Substitutions in a nanobody designed against a DUF1871 family protein

The target is a DUF1871 family protein from Bacillaceae. The site is a largely acidic surface of helices and loops, with a small hydrophobic patch.

Target sequence: MEKGAIYTHFPQGCVLIAYKEEINMERSANNVVTKHVNNWDPELLLEMGAPDDEYEFEIERITKEISRCQDEIEVAEVIKDIFDDSFGRDFPLEECLEIAKKIWVNLHN

Starting nanobody: QVQLQESGGGLVMTGGSLRLSCAVSGRTKRELSMAWFRQAPGKEREFVSGMSASGDETYSADSVKDRFTISRDKTKNTVYLQMNSLKPEDTAVYYCAASLFRDLYFASNPALMAYWGQGTQVTVSS

Numbering is sequential along each chain rather than following an antibody scheme. All structures and binding outcomes are predictions from modeled complexes, not measurements.

Initially, the binder's CDR1 lies against target D85 to F87 and reaches E54 and E58, while CDR3 covers L45, M48 to P51, and E54. Each variant is built on and compared with the working design, the best so far. Substituted residues always belong to the binder.

The first variant combines R30D and F101Y. R30 forms salt bridges with target E54 and E58 and rests on S86 and F87, while F101 lies on L45, M48 and A50. After these substitutions, the binder is predicted to lose affinity. No reliable pose emerges. Aspartate facing glutamates is plausibly repulsive, although the tyrosine may also contribute.

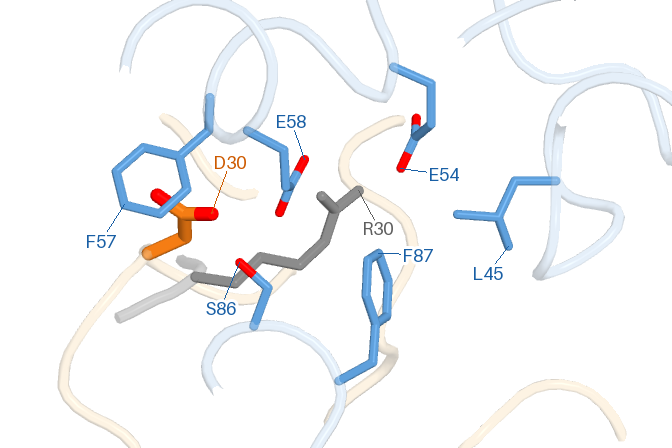
R30D overlaid on the earlier pose near E54, E58 and F87, with the old side chain gray, the new one orange and target residues blue. These views use one predicted model apiece and draw its polar contacts as dashes; the discussion ignores those that don't recur across predictions.

R27Y, K29V and D103G come next. R27 grazes target D85, K29 rests on it, and D103 lies against P51. The set is predicted to be roughly binding-neutral and is not retained. Its pose is uncertain, but the tie suggests that these original side chains contribute little at this stage.

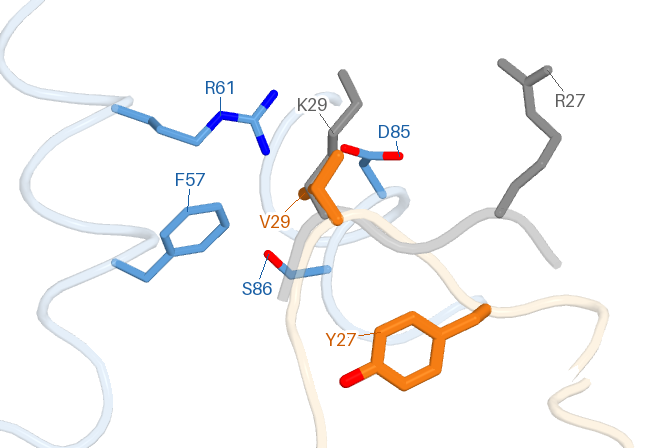
K29V and R27Y beside target R61, D85 and S86.

L100F and R102S alter CDR3. L100 only brushes target E43, L45, E54 and F87, while R102 lies against E54 and hydrogen-bonds to it through its own backbone. The predicted change in binding is a decrease. The complex is not modeled reliably; lost positive charge or added bulk could be responsible.

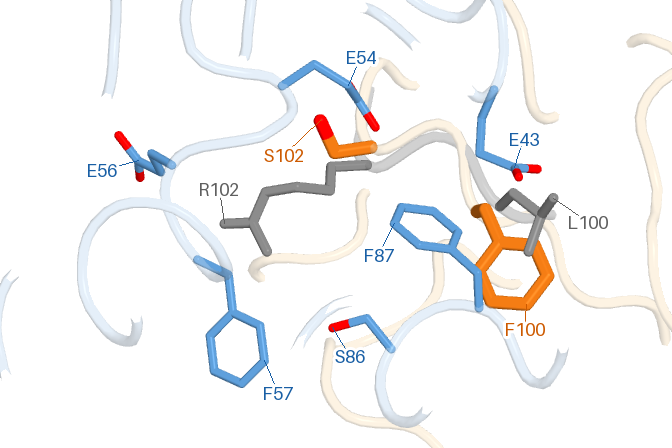
L100F and R102S overlaid on the earlier pose near target E43, E54 and E56.

K29F, R30K and R102T replace the contact with target D85 and both arginines at E54. Against the working design, this variant loses on predicted affinity. No dependable pose results. Lysine keeps the charge at 30 but lacks arginine's branched hydrogen-bonding group, one possible cause among several.

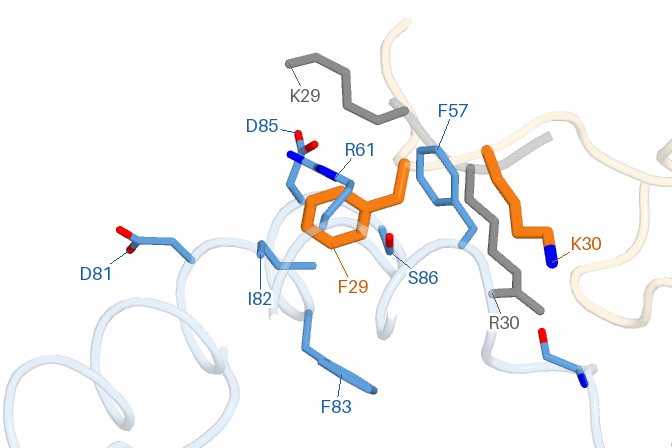
R30K and K29F overlaid on the earlier pose near target E54, D85 and S86.

F101S removes the ring covering target L45, M48 and A50, and Y105N changes a residue with no stable contact. Once both are introduced, the nanobody is predicted to become a much tighter binder, and this becomes the working design. S101 hydrogen-bonds to target E54, N105 makes no lasting contact, and binder T28 loses its bond to the S86 backbone. A small hydroxyl may suit this spot beside a carboxylate better than a ring, although neither substitution is isolated.

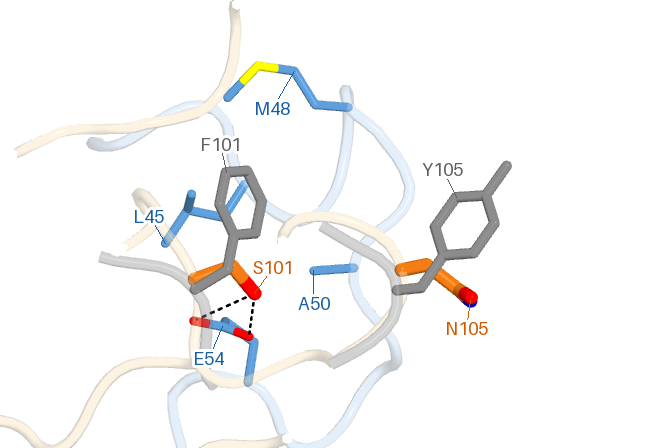
F101S and Y105N with target L45, M48, A50 and E54.

R102Y and D103N follow. R102 now also forms a salt bridge with target E56, and D103 still rests on P51. With this pair, the binder's predicted hold on the target loosens sharply. The pose is unresolved, but tyrosine cannot supply the charge that pairs with E56, a likely cost.

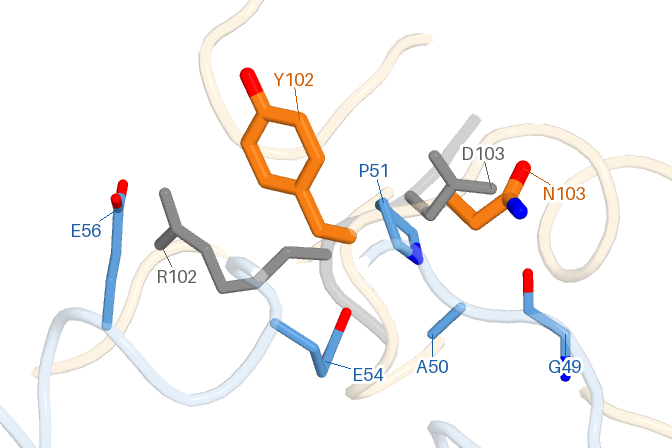
R102Y and D103N overlaid on the earlier pose near target P51, E54 and E56.

F106L and L112M concern the hydrophobic patch, where F106 covers target M48 and A50 and L112 skims M48. After the change, the binder shows a loss in computed affinity. L106 reaches only A50, while M112 settles against M48. The methionine apparently does not compensate for the ring's broader coverage.

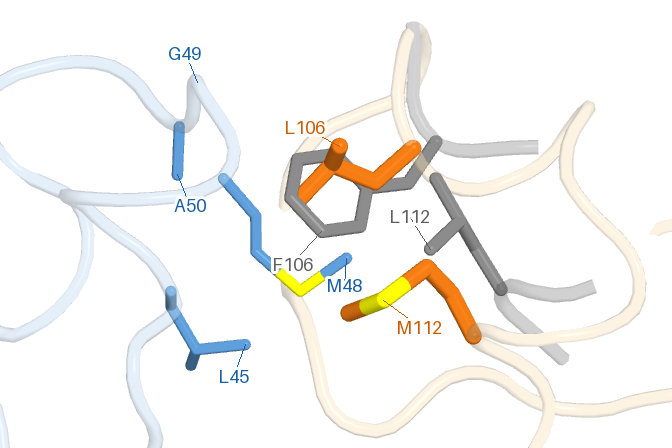
F106L and L112M with target L45, M48 and A50.

In the variant with T28G and K29T, the outgoing T28 has no stable contact and K29 rests on target D85. The pair is a predicted gain for binding and enters the working design. T29 hydrogen-bonds to the side chain and backbone of D85 and pairs backbone to backbone with D85 and S86. Binder R30 gains a backbone pairing with S86, and G28 lightly touches D85 to G88. Glycine's flexibility and threonine's short polar side chain probably let the backbones fit together closely.

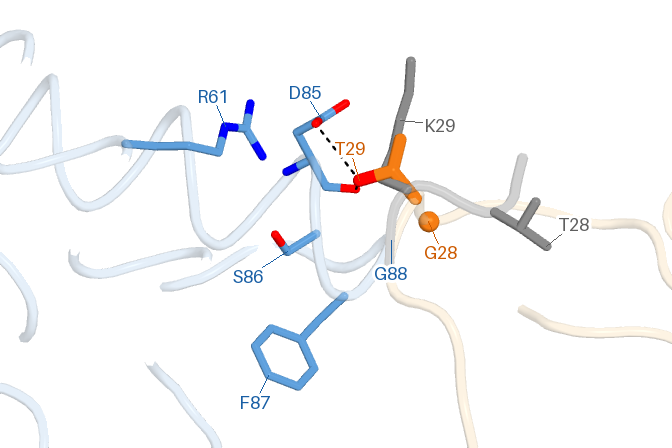
K29T and T28G with target D85, S86, F87 and G88.

R30N and R102K replace the arginine bridging target E54 and E58 and the one lying on E54 and F57. The predicted change in binding is a large decrease. No credible pose is found. Asparagine cannot form salt bridges, and lysine may be an incomplete substitute for arginine.

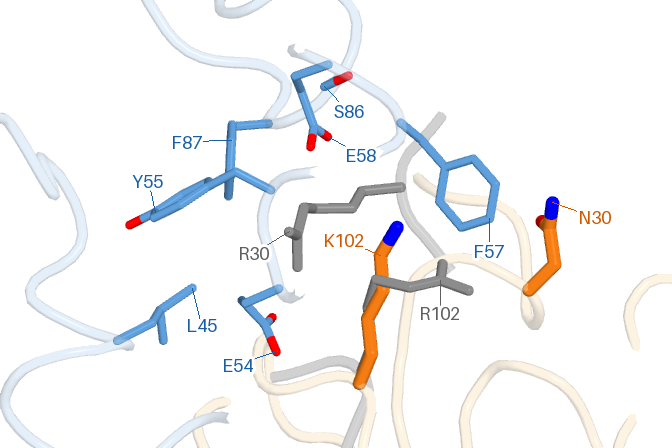
R30N and R102K overlaid on the earlier pose near target E54, F57 and E58.

T29K and S101P remove the hydroxyl-bearing residues bonded to target D85 and E54, respectively. Against the working design, this variant loses on modeled affinity. K29 keeps the backbone pairing and forms a salt bridge with D85, but approaches positively charged target R61. P101 rests on L45 and M48 without bonding to E54. Binder R102 gains D53 but leaves F57. Repulsion and the lost E54 bond may outweigh the additions.

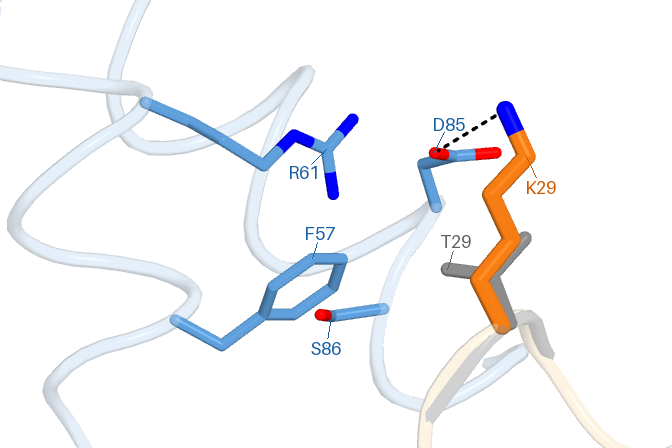
T29K with target F57, R61, D85 and S86.

R30G, L100G and D103E affect the salt bridges to target E54 and E58, a contact L100 now makes with M48, and the contact with P51. Once they are introduced, the nanobody is expected to be a much weaker binder. The pose is uncertain. Stripping away the R30 side chain is a plausible cause, though not separable from the others.

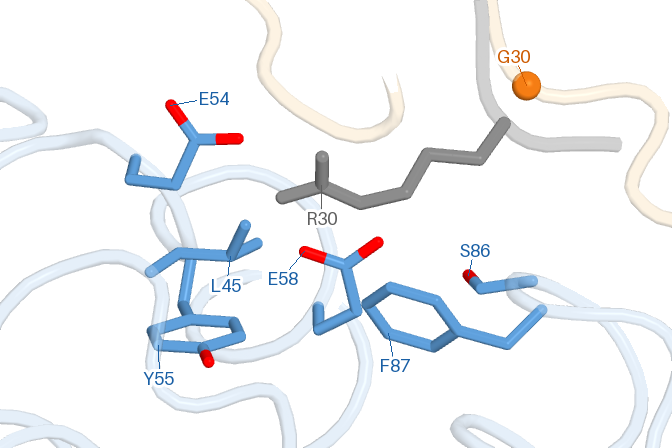
R30G overlaid on the earlier pose near target E54, E58 and F87.

L100K, D103S and P110E change residues touching target M48, touching P51 and making no stable contact, respectively. With them, the predicted hold tightens, and all are carried forward. K100 forms a salt bridge with target E43, S103 stays on P51, and binder R102 gains a bond to the D53 backbone. E110 makes no lasting contact. Adding a positive charge and removing a negative one at this acidic surface probably helps.

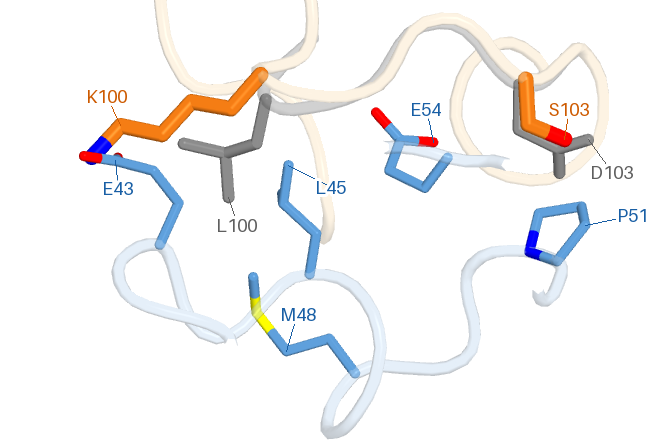
L100K and D103S with target E43, M48 and P51.

G28S and R30T replace the glycine skimming target D85 to G88 and the arginine spanning E54, E58, S86 and F87. After these substitutions, the binder shows a large loss in predicted affinity. The pose shifts, neither new residue holds a contact, and T29 loses its bonds to D85. Binder R27 moves onto S86 and F87, and R102 picks up E58, evidently without making up the difference. R30 may anchor the whole loop.

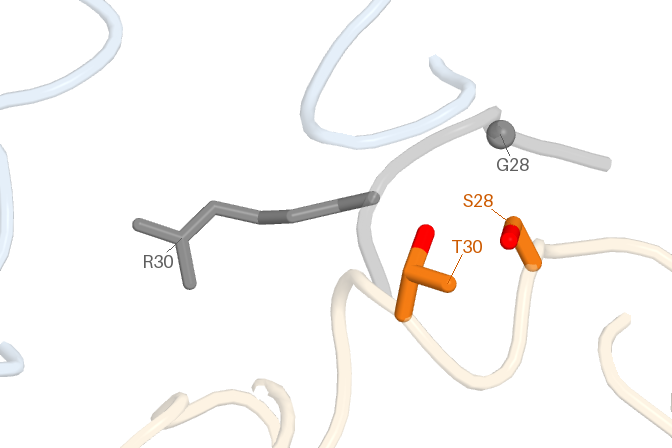
R30T and G28S, with the earlier binder overlaid on the new pose.

G28V and T29S alter the same glycine and the threonine bonded to target D85 and S86. The pair is a predicted loss for binding. V28 makes no stable contact, and S29 touches D85 and bonds to its backbone, but the backbone pairing of positions 29 and 30 disappears. Binder R102 also loses D53 and E56. Valine may restrict the loop, or serine may position it less well.

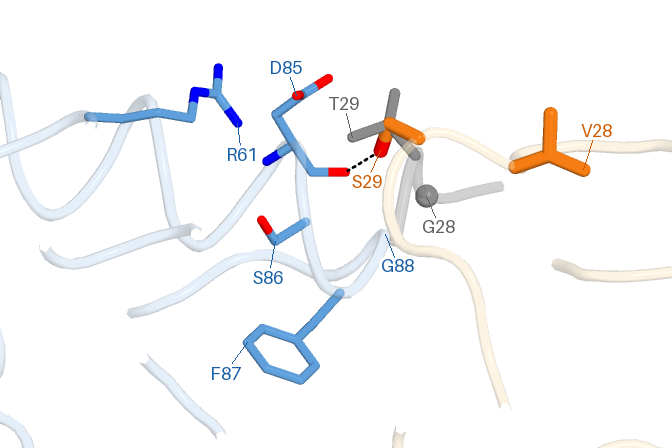
T29S and G28V with target D85, S86 and G88.

R27Y, K100V and R102H follow. R27 now bonds to the target G88 backbone, K100 pairs with E43, and R102 engages D53, E54, E56 and F57. The computed change in binding is a large decrease. Y27 has no lasting contact, V100 rests on L45 and F87, and H102 keeps the hydrogen bonds to D53 and E54 but loses E56 and F57. Neutral contacts seem to be poor replacements for the salt bridges.

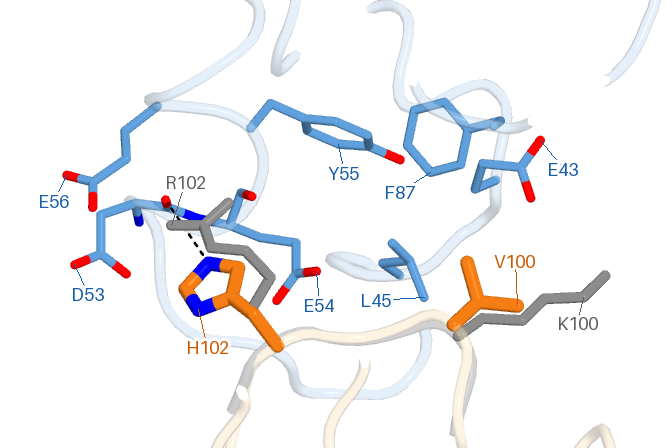
R102H and K100V with target E43, L45, E54 and E56.

R27I and S101A replace the residues hydrogen-bonded to target G88 and E54. Against the working design, this variant loses heavily on predicted affinity. I27 holds no contact, A101 only grazes L45 and E54, and binder K100 loses its bridge to E43. The serine hydroxyl may help position CDR3, although the loss of R27 could matter as well.

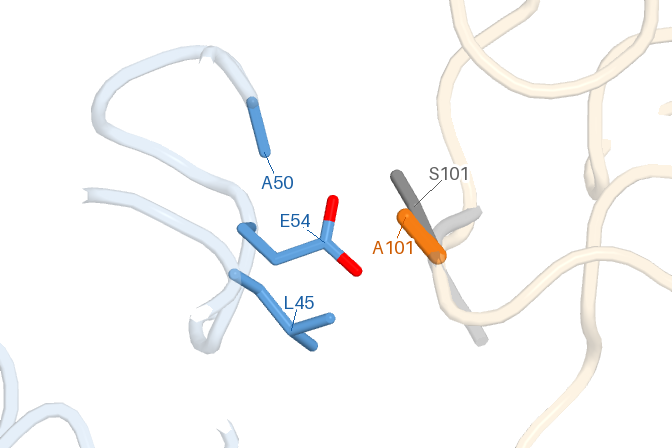
S101A with target L45, A50 and E54.

G28E and R102Y change the glycine near target D85 to G88 and the arginine spanning D53, E54, E56 and F57. Once both are introduced, the nanobody is predicted to be a far weaker binder. No trustworthy pose is obtained. Both make the binder more negative, which probably suits this acidic site poorly.

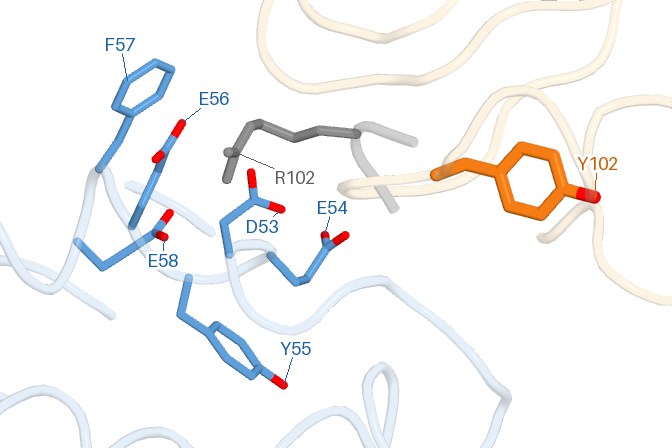
R102Y overlaid on the earlier pose near target D53, E54, E56 and F57.

The best design overall carries T28G, K29T, L100K, F101S, D103S, Y105N and P110E. It is predicted to bind far better than the starting nanobody, with a confidently modeled interface.

Final sequence: QVQLQESGGGLVMTGGSLRLSCAVSGRGTRELSMAWFRQAPGKEREFVSGMSASGDETYSADSVKDRFTISRDKTKNTVYLQMNSLKPEDTAVYYCAASKSRSLNFASNEALMAYWGQGTQVTVSS

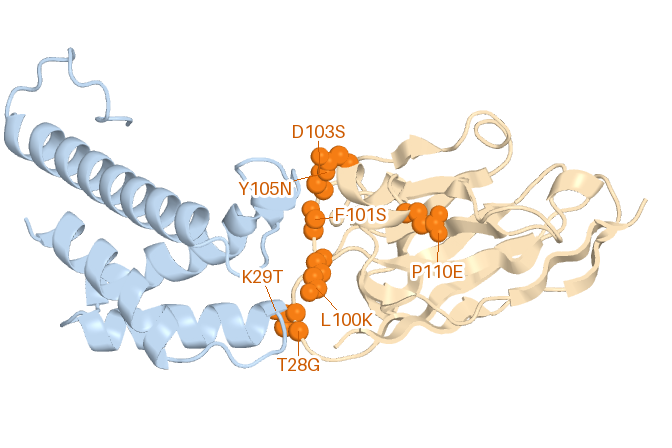
The final complex, with the target pale blue, the binder pale orange and side chains that differ from the start as orange spheres.

The predictions favor a binder that meets the target's acidic residues with long, positive side chains: R30 for E54 and E58, R102 for E56, and K100 for E43. Every variant replacing R30 or R102 fares worse, even with lysine, though each carries other substitutions. Small residues are favored where the chains approach closely: G28 and T29 along target D85 to G88, S101 bonded to E54, and S103 on P51. Binder R27 and N105 add bonds to the target backbone at G88 and G49, and the aromatic F106 covers L45, M48 and A50. The predictions disfavor removing positive charge from the acidic patch, adding a side chain at 28, placing lysine near target R61, and exchanging the polar contacts at 100 and 101 for hydrophobic ones.